# Shaping a Minibinder Against Yeast N-alpha-acetyltransferase 30

The target is N-alpha-acetyltransferase 30 from *Saccharomyces cerevisiae*: MEIVYKPLDIRNEEQFASIKKLIDADLSEPYSIYVYRYFLNQWPELTYIAVDNKSGTPNIPIGCIVCKMDPHRNVRLRGYIGMLAVESTYRGHGIAKKLVEIAIDKMQREHCDEIMLETEVENSAALNLYEGMGFIRMKRMFRYYLNEGDAFKLILPLTEKSCTRSTFLMHGRLAT

The starting design is a 68-residue minibinder: QIKDEEEFQEKLDEFHKKSSEKFEEYLEETGGSFRGFLRLFQKMLNKFLKSQDVSPEEFLDFLLKQSQ

Predicted starting complex, target first:
């Protein structure tokens, strides 16, 4: 196993199709292809893939991370980790952690003030991963009425502007 | 059909801004997931494309040109 991490080449149709397949594996109904194409075109530098150079298919992604980045209230630049997928046979080798580290580094170089994501409260592996990187529980979302498990909204402050706000949230009454 | 790509891009940029605002509202107010939002986004995008008389195939071709 030799895992290599690289940005998505959005002109590589095989990589695009493989990313779509990785994400669709967790869906009961896949999204239209142009939805994927649109999101990847908006932030092409914020999608990274993992490949296994020693596999029989060394150009096929076995993991991916898809992120977006937008101004928040014209005050902060906010990153968002939208999707993180690692093929089940490749889990437990630190691939997800490395993908997240690469994405954080890229968004930090793009001058993000903070990064946000969501994960289910029962997903202790994901919580351990993100909290170990400095993500803070910002809010618990109660999703019973959506027929889903509860989720935590997590934030990683990157700049002093965000750190001041996140420190207040961590000690305040907004996070439970 | 997309007859004026610059004009269409301006409309698409407006759509993008609206969808980003809706995304923040969706996550904050409903506690919904990113995957749940993508379902809403797909509906919004379909409605936008119909309003511009642009087929999904034409839109995909436009996006592929942008990635080159």
């Amino acid at each position: 196993m030799e895992i290599v991490y690289k940005p998505l080449d959005i002109r590589n149709e095989e990589q695009f199709a493989s990313i779509k397949k990785l994400i669709d594996a967790d869906l009961s109904e896949p999204y239209s292809i142009y939805v994927y194409r649109y999101f990847l075109n908006q932030w092409p530098e914020l999608t990274y893939i993992a490949v296994d150079n020693k596999s029989g298919t060394p150009n096929i992604p076995i993991g991916c991370i898809v992120c977006k980045m937008d101004p928040h209230r014209n005050v902060r630049l906010r990153g968002y980790i939208g999707m993180l997928a690692v093929e089940s046979t490749y889990r437990g080798h630190g691939i997800a952690k490395k993908l997240v580290e690469i994405a954080i580094d890229k968004m930090q170089r793009e001058h993000c003030d903070e990064i946000m994501l969501e994960t289910e409260v029962e997903n202790s592996a994901a919580l351990n991963l993100y909290e170990g990187m400095g993500f803070i529980r910002m809010k618990r979302m109660f999703r019973y009425y959506l027929n889903e498990g509860d989720a935590f909204k997590l934030i990683l402050p990157l700049t002093e502007k965000s750190c001041t706000r996140s420190t207040f949230l961590m000690h305040g009454r907004l996070a439970t | 059909q997309i007859k004026d790509e610059e004009e269409f891009q301006e409309k698409l940029d407006e759509f993008h801004k609206k969808s980003s605002e809706k995304f923040e509202e969706y996550l904050e107010e409903t506690g919904g997931s990113f995957r749940g939002f993508l379902r809403l986004f797909q509906k919004m995008l379909n409605k936008f494309l119909k309003s511009q008389d642009v087929s999904p195939e034409e839109f995909l071709d436009f996006l592929l040109k942008q990635s080159q």

The binder's first helix reaches target strands bearing Asp70, Arg78 and Tyr80. Its second covers a hydrophobic patch around target Tyr31, Val35, Phe39 and Met83, and its third lies along the target helix carrying Tyr34, Arg37 and Tyr38. All structures and outcomes here are computed predictions, not experimental measurements. Each round mutates the best design so far and is compared with it.

## The aromatic contacts and their margins

Round 1 changes Ser20 to Arg, Phe23 to Asp, Phe34 to Gln and Phe41 to Gln: a probable impairment of predicted binding. The phenylalanines had covered target Tyr80, Met83, Val35 and Tyr38, and Ser20 had hydrogen-bonded to target Asp70. The variant cannot be placed reliably, plausibly because so much hydrophobic surface turns polar.

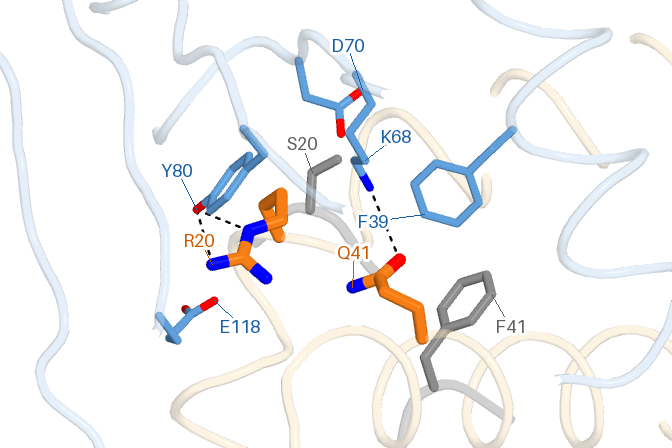
Ser20 to Arg and Phe41 to Gln near target Phe39, Asp70 and Tyr80, with the old binder overlaid on the new pose (old side chains gray, new orange, target blue). Only one of the repeated predictions is pictured each time, with dashes for its possible hydrogen bonds; only those that persist from model to model count as bonds in the text.

With His16 to Lys and Thr30 to Leu in round 2, affinity is estimated to be close to that of the starting design, which is retained. Lys16 hydrogen-bonds to target Gln42 instead of Tyr38, while position 30 loses its backbone bond to target Tyr145. New bonds elsewhere may compensate.

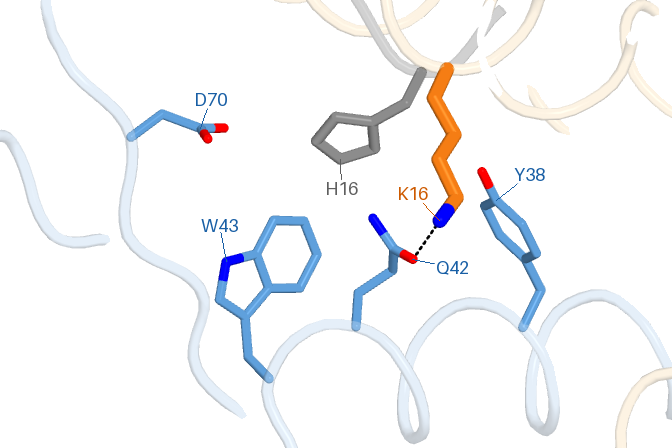
His16 to Lys beside target Tyr38, Gln42 and Trp43.

In round 3, Phe23 to Tyr, Phe41 to Met and Leu63 to Asp appear to impair modelled binding severely. No dependable pose emerges. Leu63 had rested against target Arg37 and Tyr38, and burying a carboxylate there could be costly, although either aromatic replacement may contribute.

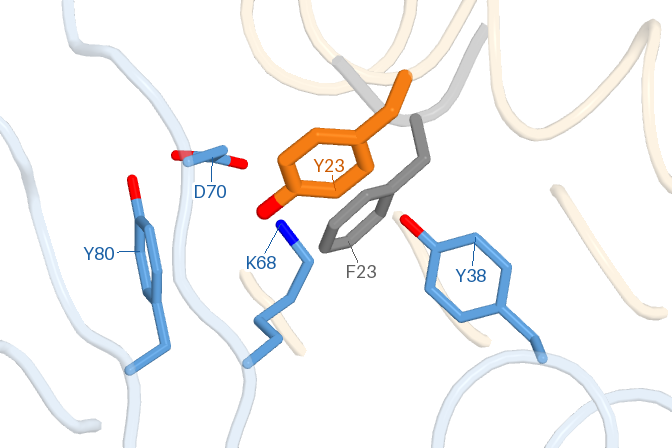
Phe23 to Tyr near target Lys68 and Tyr80, with the old binder overlaid on the new pose.

Round 4 combines Glu28 to Asp, Ser33 to Thr, Leu38 to Met and Leu60 to Asp: a probable improvement in predicted binding. Glu28 had only grazed the target, whereas Asp28 hydrogen-bonds to its His72 and forms salt bridges with its Arg73 and Arg78. Asp60 pairs with target Arg37, Thr33 meets target Glu118 and Tyr144, and Met38 stays on the hydrophobic patch. Matching acids to arginines is a plausible explanation, though no mutation is isolated. All four are carried forward.

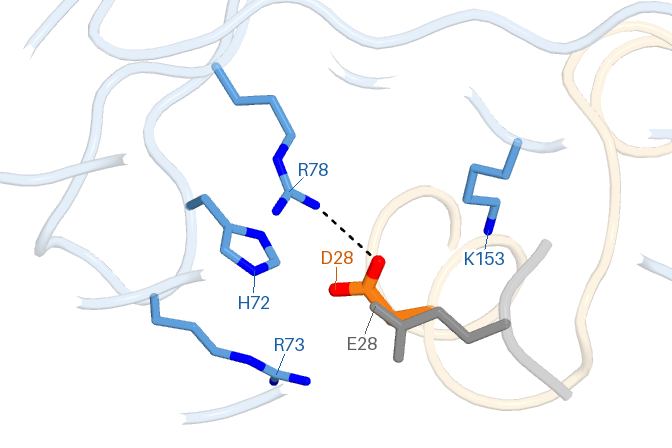
Glu28 to Asp beside target His72, Arg73 and Arg78.

With Phe23 to Met and Met38 to Phe in round 5, estimated affinity is lower than that of the best design so far. Phe38 reaches more of the patch, adding target Val35, Tyr36 and Met83, but position 23 leaves target Tyr80 and binder Asp28 loses target Arg73. Extra bulk in one place may unseat contacts in another.

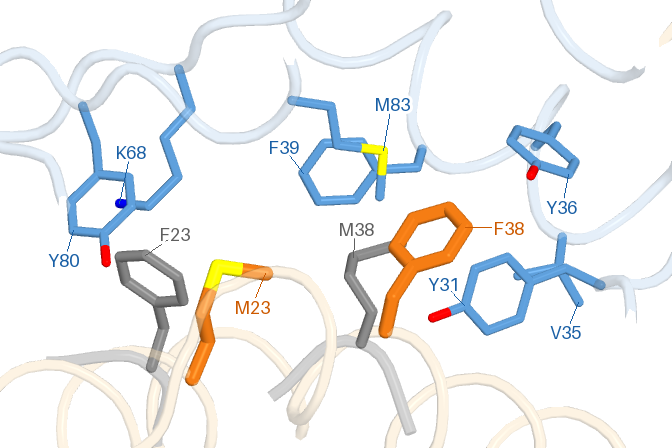
Met38 to Phe and Phe23 to Met among target Tyr31, Phe39, Lys68 and Tyr80.

## The target's helix face and strand edge

In round 6, Pro56 to Trp and Leu64 to Asn appear to weaken computed binding greatly. Pro56 had touched target Tyr34, and Leu64 target Glu13 and Arg37. The variant's placement is uncertain, so crowding by tryptophan and lost nonpolar contact remain conjectures.

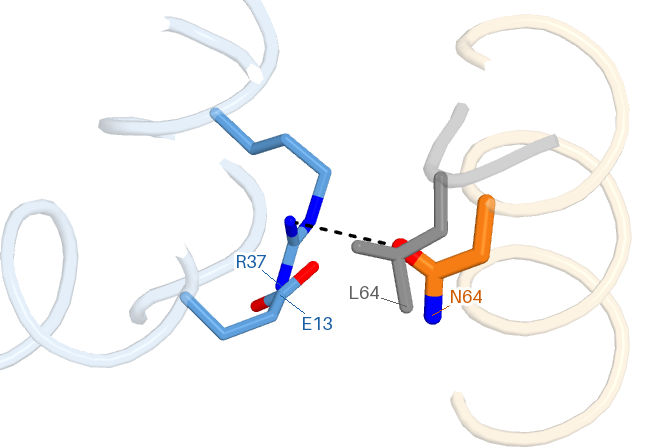
Leu64 to Asn beside target Glu13 and Arg37.

Round 7 changes Glu24 to Trp, Gly31 to Ala and Pro56 to Ala: a probable gain in predicted binding. Glu24 had hydrogen-bonded to target His72 and the Arg73 backbone. Trp24 spreads across target Asp70, His72, Arg78 and Tyr80 and bonds to the Pro71 backbone, suggesting that this edge accommodates a broad ring with a hydrogen-bond donor. Ala31 makes only glancing contact, and Ala56 remains against target Tyr34. All three are kept.

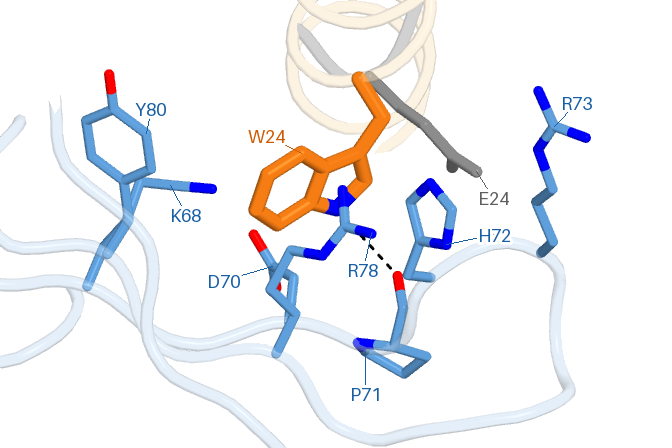
Glu24 to Trp among target Asp70, Pro71, His72, Arg78 and Tyr80.

With Ser20 to Asp and Asp60 to Leu in round 8, affinity is estimated to be far lower. Asp20 puts a negative charge beside target Asp70, where serine had made a hydrogen bond, and Leu60 gives up the salt bridge to target Arg37. Both plausibly worsen the electrostatic match.

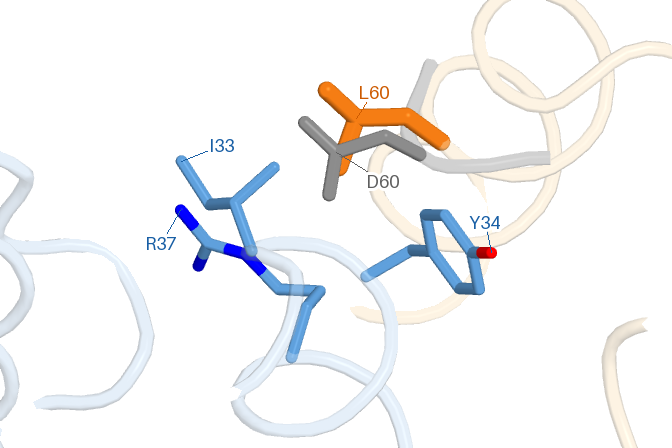
Asp60 to Leu beside target Tyr34 and Arg37.

In round 9, Trp24 to Asp, Ala31 to Gly and Ser67 to Ala appear to leave predicted binding about the same, and are not adopted. Asp24 retains only target His72, Gly31 stays peripheral and Ala67 still touches target Ile10. A new salt bridge from binder Glu29 to target Arg73 may offset the missing ring.

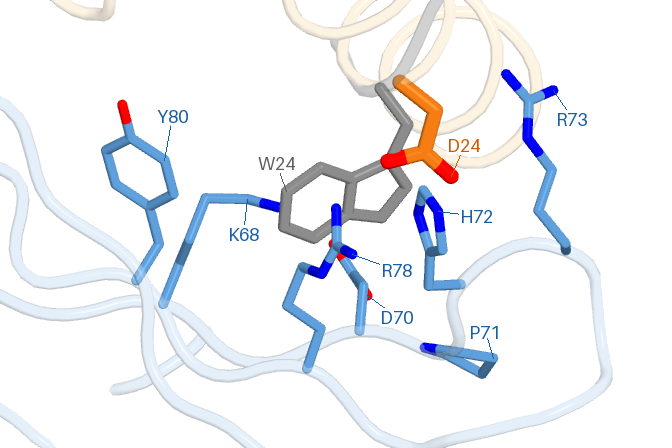
Trp24 to Asp near target His72, Arg73 and Arg78.

Round 10 tries Trp24 to Glu, Asn46 to Asp and Leu64 to Ile: probably a wash for modelled binding, so the best design so far stands. Glu24 trades broad packing for a hydrogen bond to target His72 and a salt bridge to target Arg73, perhaps an even exchange. Asp46 and Ile64 preserve the contacts with target Tyr34 and Arg37, respectively.

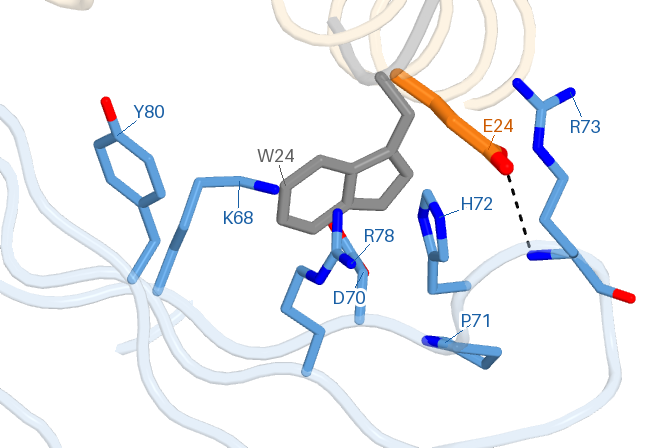
Trp24 to Glu near target His72, Arg73 and Tyr80.

## Around target Tyr38 and the Tyr31 loop

With His16 to Phe, Ala31 to Gly and Arg35 to Lys in round 11, estimated affinity is lower. Phe16 keeps histidine's neighbours but cannot hydrogen-bond to target Tyr38, and the bonds from binder Ser20 to target Asp70 and from binder Trp24 to target Pro71 also go. These losses may outweigh the new salt bridge from Lys35 to target Glu148.

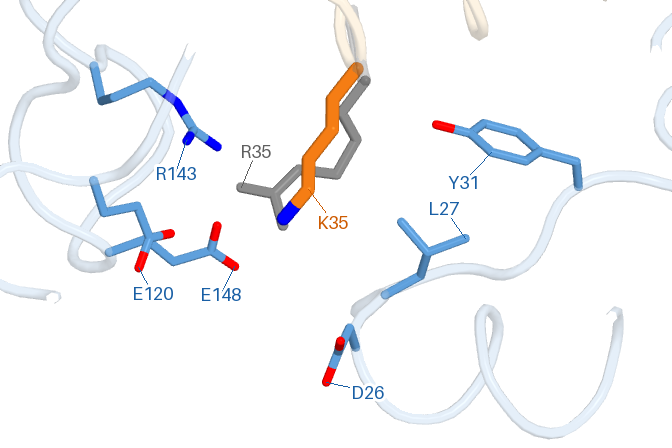
Arg35 to Lys near target Leu27, Tyr31 and Glu148.

In round 12, His16 to Ser, Gly32 to His, Phe41 to Val and Asn46 to Phe appear to reduce predicted binding sharply. Positions 16 and 41 had both engaged target Tyr38 and now shrink, while Phe46 cannot reproduce asparagine's hydrogen bond to target Tyr34. The hold on this helix may loosen, but there is no trustworthy pose to confirm it.

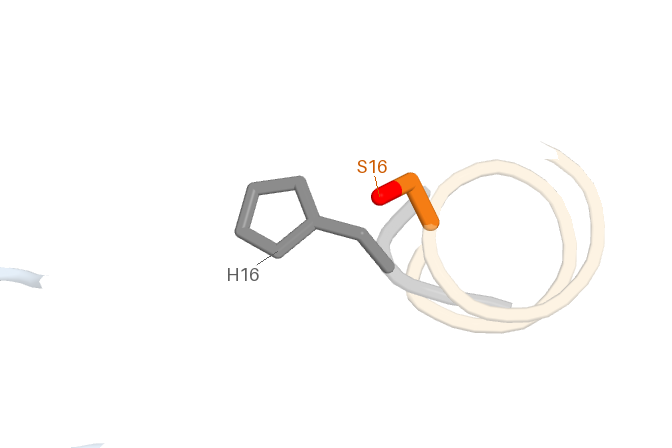
His16 to Ser, with the old binder overlaid on the new pose and no target residue near enough to draw.

Round 13 changes Arg39 to His and Leu64 to Trp: a probable improvement in computed binding, and both are carried forward. His39 still lies against target Glu29 and Tyr31 but drops a hydrogen bond to the former's backbone. Trp64 rests on target Arg37, as leucine did, and binder Leu63 gains target Tyr34. An indole can interact favorably with arginine, but the contacts do not clearly explain the gain.

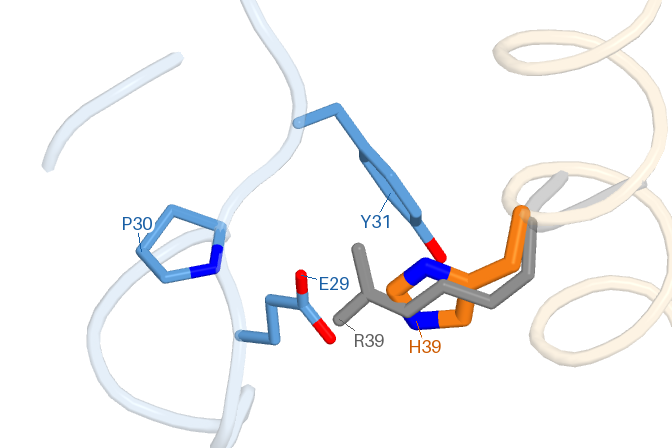
Arg39 to His beside target Glu29, Pro30 and Tyr31.

## The basic patch around target His72

With Trp24 to Asp and Ser67 to Ala in round 14, affinity is estimated to be lower than that of the best design so far. Position 24 again keeps only target His72, while Ala67 holds target Ile10 and adds a backbone bond to target Arg11. Both mutations were tolerated in round 9, so any cost of losing the ring seems to depend on the surrounding sequence.

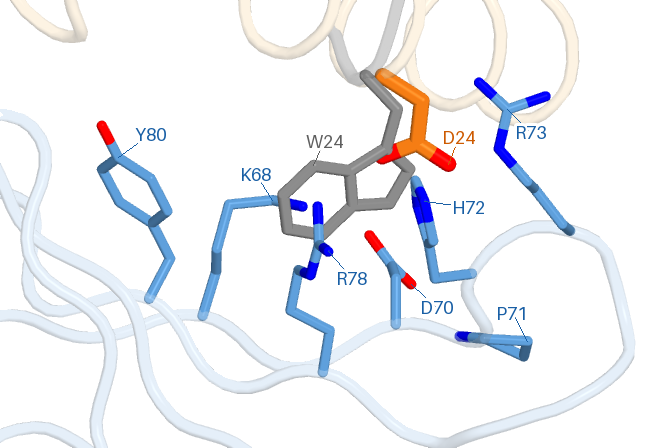
Trp24 to Asp near target Asp70, His72 and Tyr80.

In round 15, changing Trp24, Leu27, Gln42 and Asn46 each to Glu appears to impair predicted binding. Positions 24 and 27 leave target Tyr80, and Glu46 loses the bond to target Tyr34, though Glu42 preserves those to target Ser32. Glu27 pairs with target Arg78 while binder Asp28 loses it, suggesting that the acids compete for one partner.

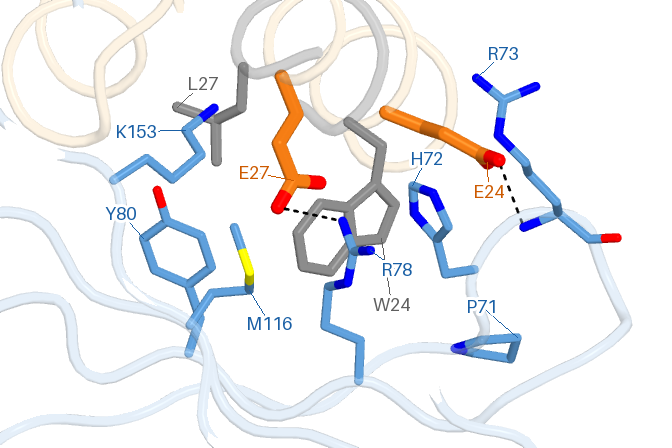
Trp24 to Glu and Leu27 to Glu among target His72, Arg73, Arg78 and Tyr80.

Round 16 combines Leu27 to Tyr, Asp28 to Lys and Arg35 to His: probably a large loss of predicted binding, with no reliable placement. Binder Leu27 had touched target Tyr80, and binder Arg35 the target's Leu27 and Tyr31. Lysine replaces an acid paired with target Arg73 and Arg78, making repulsion a likely contributor.

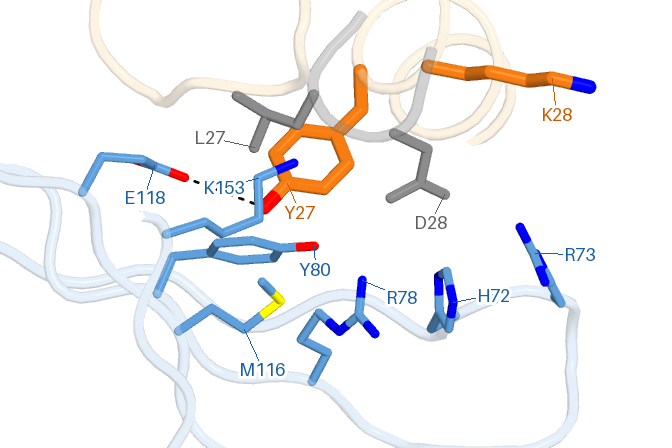
Leu27 to Tyr and Asp28 to Lys near target Arg73, Arg78 and Tyr80, with the old binder overlaid on the new pose.

With His16 to Ser, Asp28 to Gln, Gly32 to Glu and Trp64 to Asn in round 17, estimated affinity is far lower. Ser16 lacks the hydrogen bond to target Tyr38, and neither Gln28 nor Asn64 keeps a lasting contact. The binder shifts, with Glu32 bonding to target His72, perhaps because several separate anchors are released together.

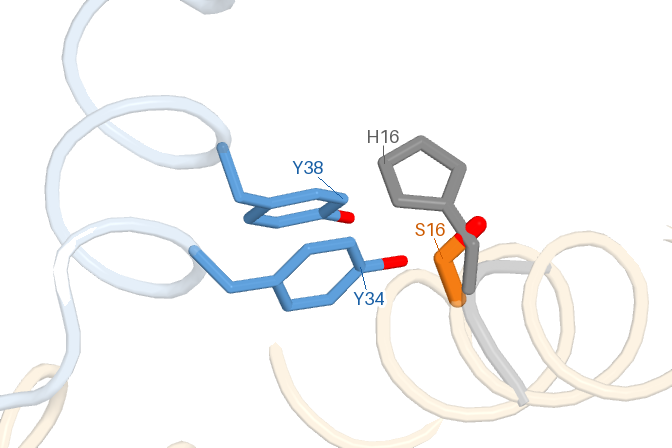
His16 to Ser near target Tyr34 and Tyr38, with the old binder overlaid on the new pose.

## The interface as a whole

The best design overall comes from round 13 and is predicted to bind far better than the start. It accumulates the mutations of rounds 4, 7 and 13: QIKDEEEFQEKLDEFHKKSSEKFWEYLDETAGTFRGFMHLFQKMLNKFLKSQDVSAEEFDDFLWKQSQ

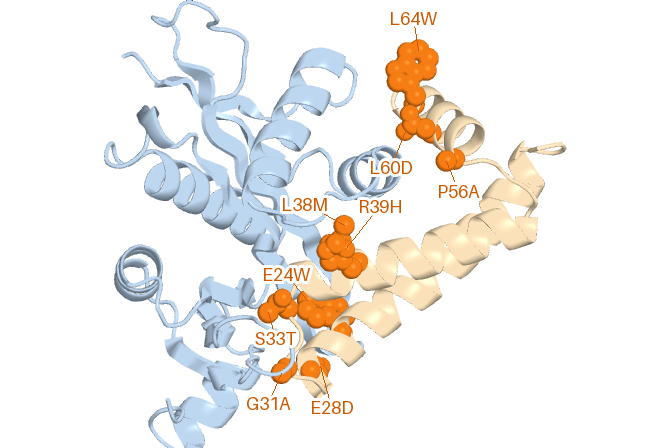
The final complex, with the target pale blue, the binder pale orange and side chains that differ from the start as orange spheres.

The predictions favor a hydrophobic centre, with binder Phe23, Leu27 and Phe34 around target Tyr80, Met38 on target Tyr31 and Phe39, and Phe41 and Leu63 against target Tyr38. Around it they favor acids at binder positions 28 and 60, facing the target's arginines, and a hydrogen-bonding residue such as histidine at 16. Trp24, His39 and Trp64 belong to the preferred binder, although acids at 24 are tolerated in some backgrounds.

Because the mutations came in groups, these preferences remain inferences. The predictions argue against making the centre polar, shrinking the binder's contacts with target Tyr38, placing an acid beside target Asp70 at binder position 20, removing the negative charge at 28 or 60, and using asparagine at 64.